Client: The target is bacterial 2-C-methyl-D-erythritol 2,4-cyclodiphosphate synthase.

Target sequence: MIKVAIGQDSHRFEPEGSGKKLVLGGITIDGCPGLEGNSDADVVLHALTNAVSGITCVNILGEVADRMCREGITDSRAYLREALRHMKKEARILHVSISIEALRPKLSPHIERMRTSLAGLLGIEPGSIGITATTGEGLTEFGKGNGIFCTVILTADVPAE

Starting nanobody: QVQLQESGGGLVQAGGSLRLSCAASGRTIGIFVYGWFRQAPGKEREFVAAVDDIFGKTYNADSVKGRFTISRDNAKNTVSLQMNSLKPEDTAVYYCAATREDKLKLENVDYWGQGTQVTVSS

Predicted complex (target, then binder):
Amino acid sequence: MIKVAIGQDSHRFEPEGSGKKLVLGGITIDGCPGLEGNSDADVVLHALTNAVSGITCVNILGEVADRMCREGITDSRAYLREALRHMKKEARILHVSISIEALRPKLSPHIERMRTSLAGLLGIEPGSIGITATTGEGLTEFGKGNGIFCTVILTADVPAE
Amino acid sequence: QVQLQESGGGLVQAGGSLRLSCAASGRTIGIFVYGWFRQAPGKEREFVAAVDDIFGKTYNADSVKGRFTISRDNAKNTVSLQMNSLKPEDTAVYYCAATREDKLKLENVDYWGQGTQVTVSS
Repeated sequence: MIKVAIGQDSHRFEPEGSGKKLVLGGITIDGCPGLEGNSDADVVLHALTNAVSGITCVNILGEVADRMCREGITDSRAYLREALRHMKKEARILHVSISIEALRPKLSPHIERMRTSLAGLLGIEPGSIGITATTGEGLTEFGKGNGIFCTVILTADVPAE
Repeated sequence: QVQLQESGGGLVQAGGSLRLSCAASGRTIGIFVYGWFRQAPGKEREFVAAVDDIFGKTYNADSVKGRFTISRDNAKNTVSLQMNSLKPEDTAVYYCAATREDKLKLENVDYWGQGTQVTVSS
């Protein structure tokens, strides 16, 4: 059975000089402030985690992730793993489409690294992960450089119940 | 639905080296730890090494610590076991294993390979 789900997330940038690293799609990007949050605030992994929860109907971001974070687990790859734990053994992720709205950082130099990182986390080929970015013509707070917005569409083949 | 295929086994003299490889295919979603077990004739299957597929942390049994190194190549979807300073007591069938749990233990293995023979002669 083919199921499709969407996940979203957004985070505001830390103030200049905070020292927090920017992590997107499981990779660290230099030359840009990190994102606000109790975790590493990887907005791409958070949106992806929400998309997986859209397939499994088990919410991880919120109570579960907040508890993990209070216990010292701040790497968002752990939240994604928790969501993936609820996927049926016979399920397959077929394709992931990711849209990022941000003024900064410039994302094109990092897209291949992000695709490779996400493919490893999901157990799929990088060719099954599409990443696009836009500034939205500066019409939004994200396009004005105040944060990053990410939307993920995920297609899965899930065994019948 | 997940298939694990070992390769690289064989006969080697004591003190030598071998590199085992395990190719994973099929529906690998939600597999968190890959590793190796081994079984010598007349003995129970025992843990050798494991690697966390997401965080990259490795774990070795005490009997092989410092001699065996496990690694994961996500691009090739393979797990390798570099075995150095081999001893006759390392002679066993080596099995690739995978789990959907956070640690690889004999009781929680979800998928097994068919095994590859390693023989270390004196």

Consultant: Every effect here comes from comparing predicted complexes, so structures and outcomes alike are computed rather than measured.

Client: What happens when the binder's isoleucine 31, in CDR1, changes to threonine?

Consultant: Predicted affinity is higher, and this mutant becomes the reference, the design we build on. Ile31 has no steady contact, whereas Thr31 rests against the target's Leu121. Nearby, binder Gly30 gains a backbone hydrogen bond to target Leu122, and binder Thr28 and Ile29 add contacts, though Arg27 and Phe32 lose packing. The smaller side chain may let the loop settle closer.

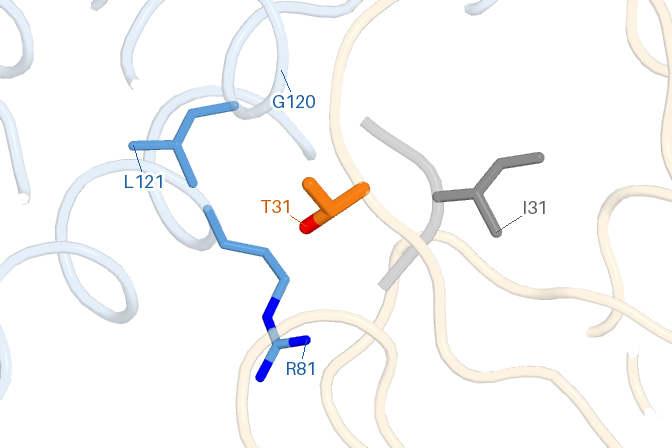
Isoleucine 31 to threonine, with the old binder laid onto the new pose: old side chain gray, new orange, and target Arg81, Gly120 and Leu121 blue. Only one of the repeated predictions is pictured each time, with dashes for its possible hydrogen bonds; the text goes by what most predictions agree on, which may be fewer bonds.

Client: And arginine 27 to glycine with isoleucine 29 to glycine, in the same loop?

Consultant: Predicted affinity is far lower. The binder gives up Arg27's salt bridge to target Glu125 and Ile29's packing against a largely nonpolar target patch: Leu84, Met87, Ala91, Arg92 and Ile93. Its new contacts at positions 30 and 31 also vanish. Glycine has no side chain to fill that space and may loosen the loop.

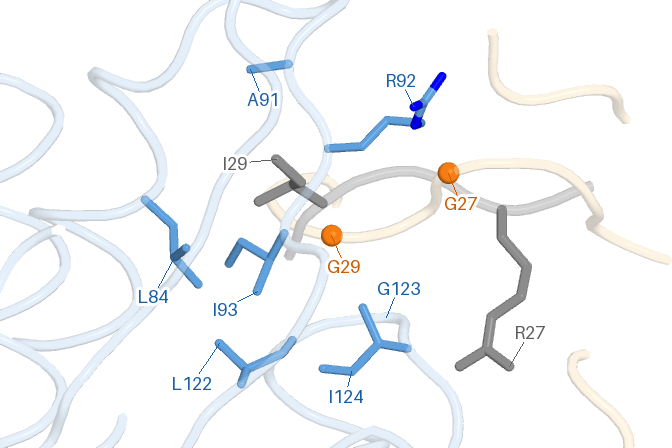
Isoleucine 29 and arginine 27 to glycine, with target Leu84, Ala91, Ile93 and Leu122.

Client: What about phenylalanine 32 to leucine in CDR1, with glutamate 101 to aspartate and lysine 103 to valine in CDR3?

Consultant: This mutant has higher predicted affinity and is the new reference. Asp101 keeps the salt bridge to target Arg85 without glutamate's packing. Neither Leu32 nor Val103 makes steady contact, and binder Thr28 loses a hydrogen bond, so the contacts don't explain the gain.

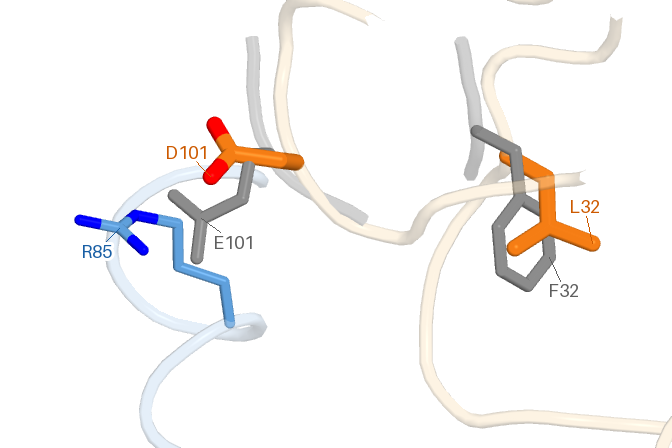
Glutamate 101 to aspartate and phenylalanine 32 to leucine, with target Arg85.

Client: How does threonine 31 to glutamate fare?

Consultant: Predicted affinity is lower, so threonine stays. In the reference, Thr31 hydrogen-bonds to the target's Arg81 and packs against its Leu121; glutamate only grazes target Gly120 and Leu121. Polar contacts gained elsewhere don't compensate. A long, charged side chain probably suits this partly nonpolar spot poorly.

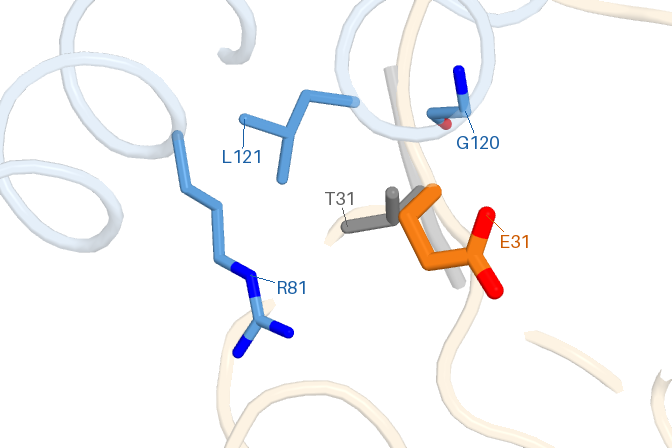
Threonine 31 to glutamate, with target Arg81, Gly120 and Leu121.

Client: Suppose CDR1 takes isoleucine 29 to arginine, threonine 31 to serine and valine 33 to glycine?

Consultant: Predicted affinity is much lower, and the binder can't be placed reliably. Putting a charge where Ile29 meets the nonpolar patch is a plausible cause. But Thr31 also loses a methyl group and Val33, which brushes target Arg81, loses its side chain, so no single mutation can be blamed.

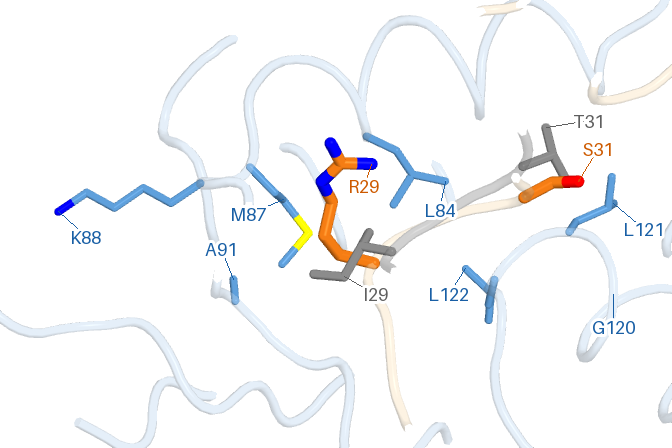
Isoleucine 29 to arginine and threonine 31 to serine, with target Leu84, Met87, Ala91 and Leu121.

Client: And tyrosine 111 to serine, in CDR3?

Consultant: That alone gives far lower predicted affinity, with no dependable pose. Tyr111 only skims target Lys89 in this reference, so its contacts don't account for such a drop. The ring may help support CDR3's shape.

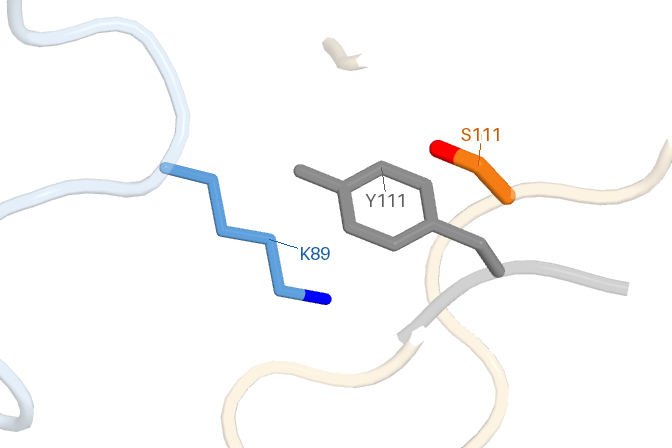
Tyrosine 111 to serine, with target Lys89.

Client: What of isoleucine 54 to leucine in CDR2, plus aspartate 110 to serine in CDR3?

Consultant: Predicted affinity is higher, and both mutations enter the reference. Leu54 still lies against the target's Arg77 and Arg81 but leaves its Leu121. Ser110 retains the backbone hydrogen bond to target Lys89 without aspartate's packing. These contacts offer no clear reason for the gain, and neither mutation can be credited alone.

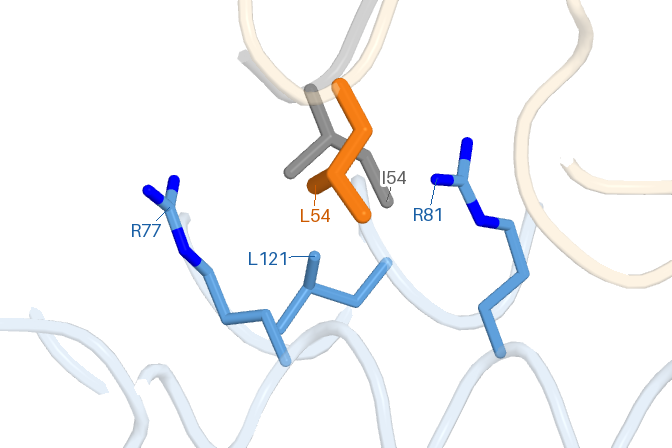
Isoleucine 54 to leucine, with target Arg77, Arg81 and Leu121.

Client: How about threonine 28 to serine in CDR1, with leucine 54 to phenylalanine and phenylalanine 55 to leucine in CDR2?

Consultant: The mutant's predicted affinity is far lower. Position 28 stays marginal, and Phe54 actually adds contacts. However, Phe55 lies across the target's Asp75, Arg77, Ala78 and Arg81, a surface Leu55 hardly reaches, and binder Ser110 loses its hydrogen bond. Flat rings pack well along arginine side chains, and one at 54 apparently can't replace one at 55.

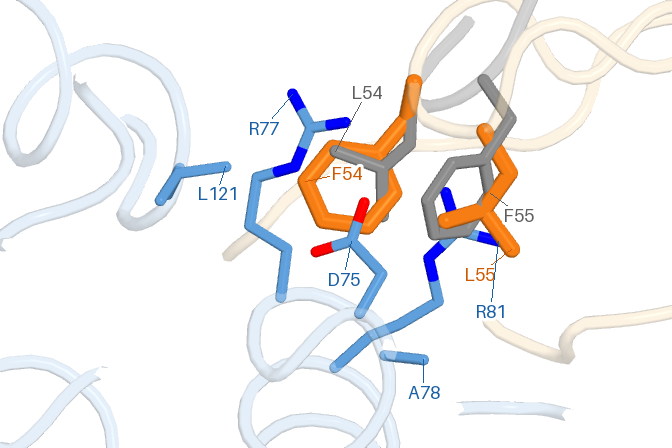
Leucine 54 to phenylalanine and phenylalanine 55 to leucine, with target Asp75, Arg77, Ala78, Arg81 and Leu121.

Client: And leucine 54 to alanine, aspartate 101 to tyrosine and aspartate 102 to arginine?

Consultant: Predicted affinity is much lower, and the pose is uncertain. Alanine offers less packing surface, tyrosine can't keep the salt bridge to target Arg85, and arginine replaces an acid bordering target Arg81. Charge repulsion may add to the losses.

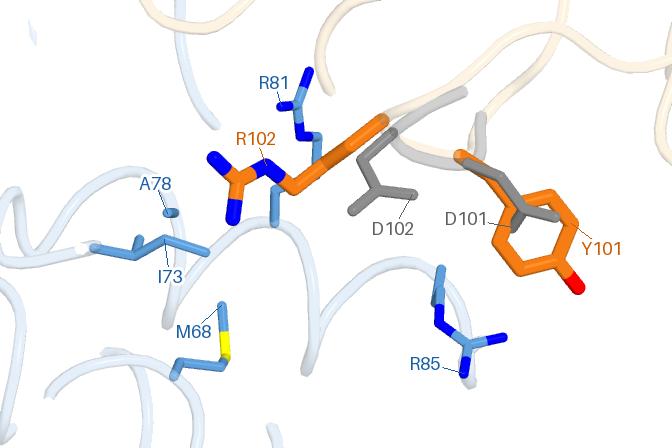
Aspartate 102 to arginine and aspartate 101 to tyrosine, laid onto the reference pose, with target Ala78, Arg81 and Arg85.

Client: What do arginine 27 to aspartate, valine 33 to tryptophan and arginine 100 to lysine do?

Consultant: They leave predicted affinity far lower, with no trustworthy placement. In the reference, CDR3's Arg100 hydrogen-bonds to the backbone of target Leu84 and Met87, a bridge lysine may struggle to copy. Asp27 could repel target Glu125, and Trp33 could crowd the interface; the effects can't be separated.

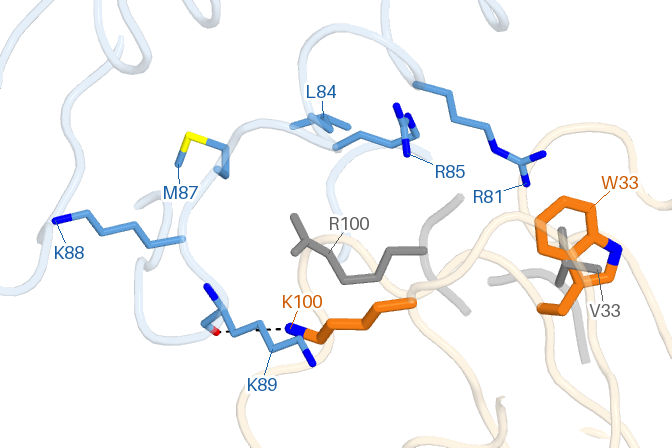
Arginine 100 to lysine and valine 33 to tryptophan, with target Arg81, Leu84, Met87 and Lys89.

Client: And glycine 30 to isoleucine with valine 33 to glutamate?

Consultant: Predicted affinity is far lower, and no convincing pose emerges. Gly30's backbone bonds directly to that of target Leu122, which probably leaves little room for a branched side chain. The new charge at 33 may also contribute.

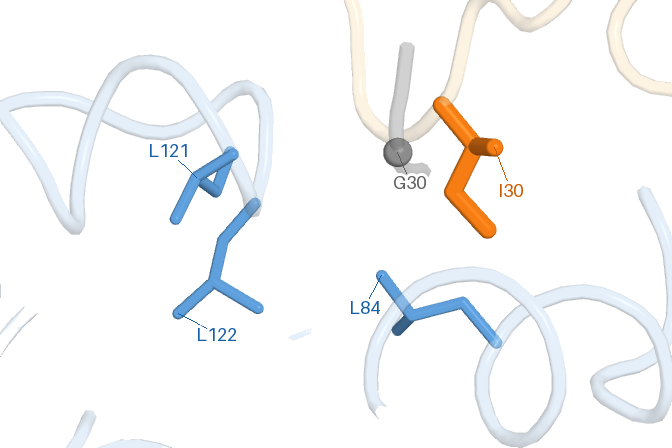
Glycine 30 to isoleucine, with target Leu84, Leu121 and Leu122.

Client: In CDR2, what about aspartate 52 to tyrosine and phenylalanine 55 to glutamate?

Consultant: The pair gives much lower predicted affinity. Tyr52 loses the salt bridge to target Arg81, and Glu55 merely brushes target Arg77. Binder Asp53 takes over the salt bridge, but Ser110 and Tyr111 lose their contacts with target Lys89. An acid seems a poor substitute for the ring, even beside arginines.

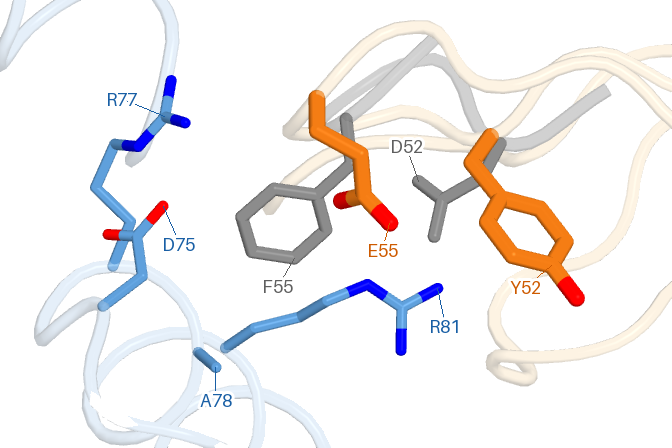
Phenylalanine 55 to glutamate and aspartate 52 to tyrosine, with target Asp75, Arg77, Ala78 and Arg81.

Client: How do aspartate 101 to tyrosine and tyrosine 111 to glutamine fare?

Consultant: Predicted affinity comes out far lower. Tyr101 trades the salt bridge with target Arg85 for a hydrogen bond and packing. Tyr111 leans on target Lys89 in this reference, whereas Gln111 makes no steady contact, and binder Ser110's hydrogen bond goes too. Either mutation could be responsible.

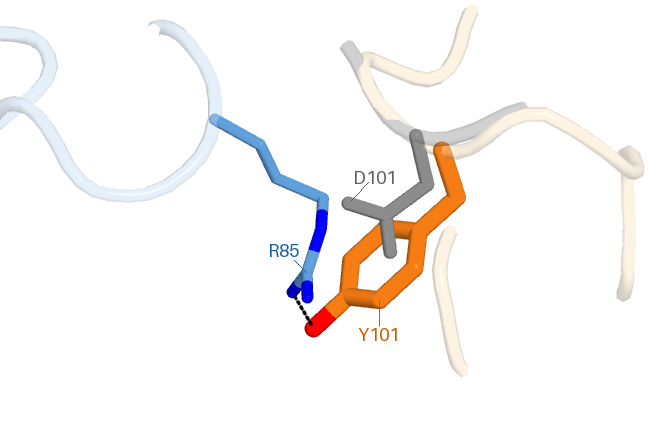
Aspartate 101 to tyrosine, with target Arg85.

Client: And tyrosine 111 to arginine?

Consultant: Predicted affinity is much lower, with the pose unresolved. Arginine might repel target Lys89, but neutral serine also fares badly here, so losing the ring is the likelier common cause.

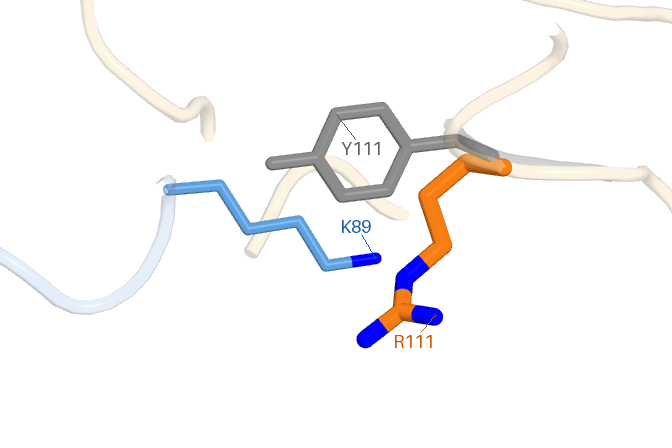
Tyrosine 111 to arginine, laid onto the reference pose, with target Lys89.

Client: What about isoleucine 29 to valine, leucine 54 to tyrosine and phenylalanine 55 to serine?

Consultant: This mutant has far lower predicted affinity. The shorter Val29 no longer reaches target Met87, and Ser55 keeps none of the ring's packing. Tyr54 adds hydrogen bonds to the target's Asp75 and Ala78 backbone, but these seemingly can't offset the lost nonpolar contact.

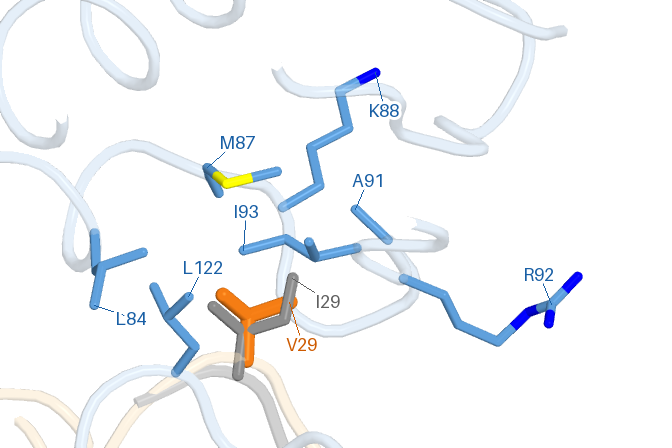
Isoleucine 29 to valine, with target Leu84, Met87, Ala91 and Ile93.

Client: Which design is best overall?

Consultant: The current reference, with a confidently modelled interface and far higher predicted affinity than the start. It carries Thr31, Leu32, Leu54, Asp101, Val103 and Ser110.

Its sequence: QVQLQESGGGLVQAGGSLRLSCAASGRTIGTLVYGWFRQAPGKEREFVAAVDDLFGKTYNADSVKGRFTISRDNAKNTVSLQMNSLKPEDTAVYYCAATRDDVLKLENVSYWGQGTQVTVSS

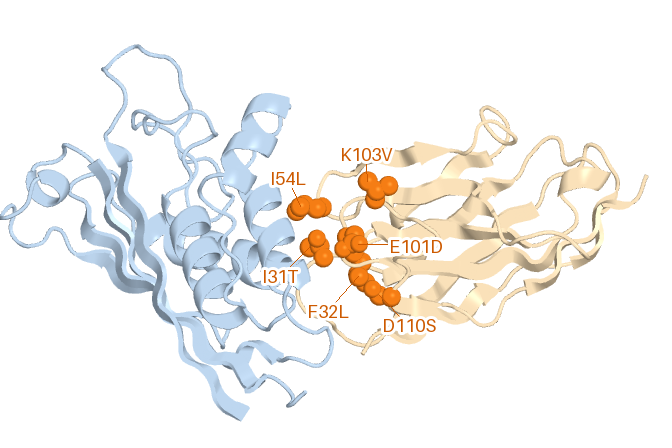
The final complex, target pale blue and binder pale orange, with side chains that differ from the start as orange spheres.

Client: So what does this target want from a binder?

Consultant: The predictions favor nonpolar packing flanked by complementary charges. In CDR1, that means isoleucine at 29 on the target's Leu84 and Met87 patch, glycine at 30 for a close backbone approach, compact threonine at 31, and arginine at 27 facing target Glu125. CDR2 does best with an acid at 52 for target Arg81, and with leucine at 54 and a ring at 55 along target Arg77 and Arg81. In CDR3, they favor arginine at 100 for the target's backbone, an acid at 101 for its Arg85, and tyrosine at 111 beside its Lys89.

The clearest things to avoid, from single mutations, are glutamate at 31 and losing the ring at 111. Combined mutations also argue, less directly, against shrinking or charging 29 and 55, enlarging 30, and removing the charges that pair with the target's.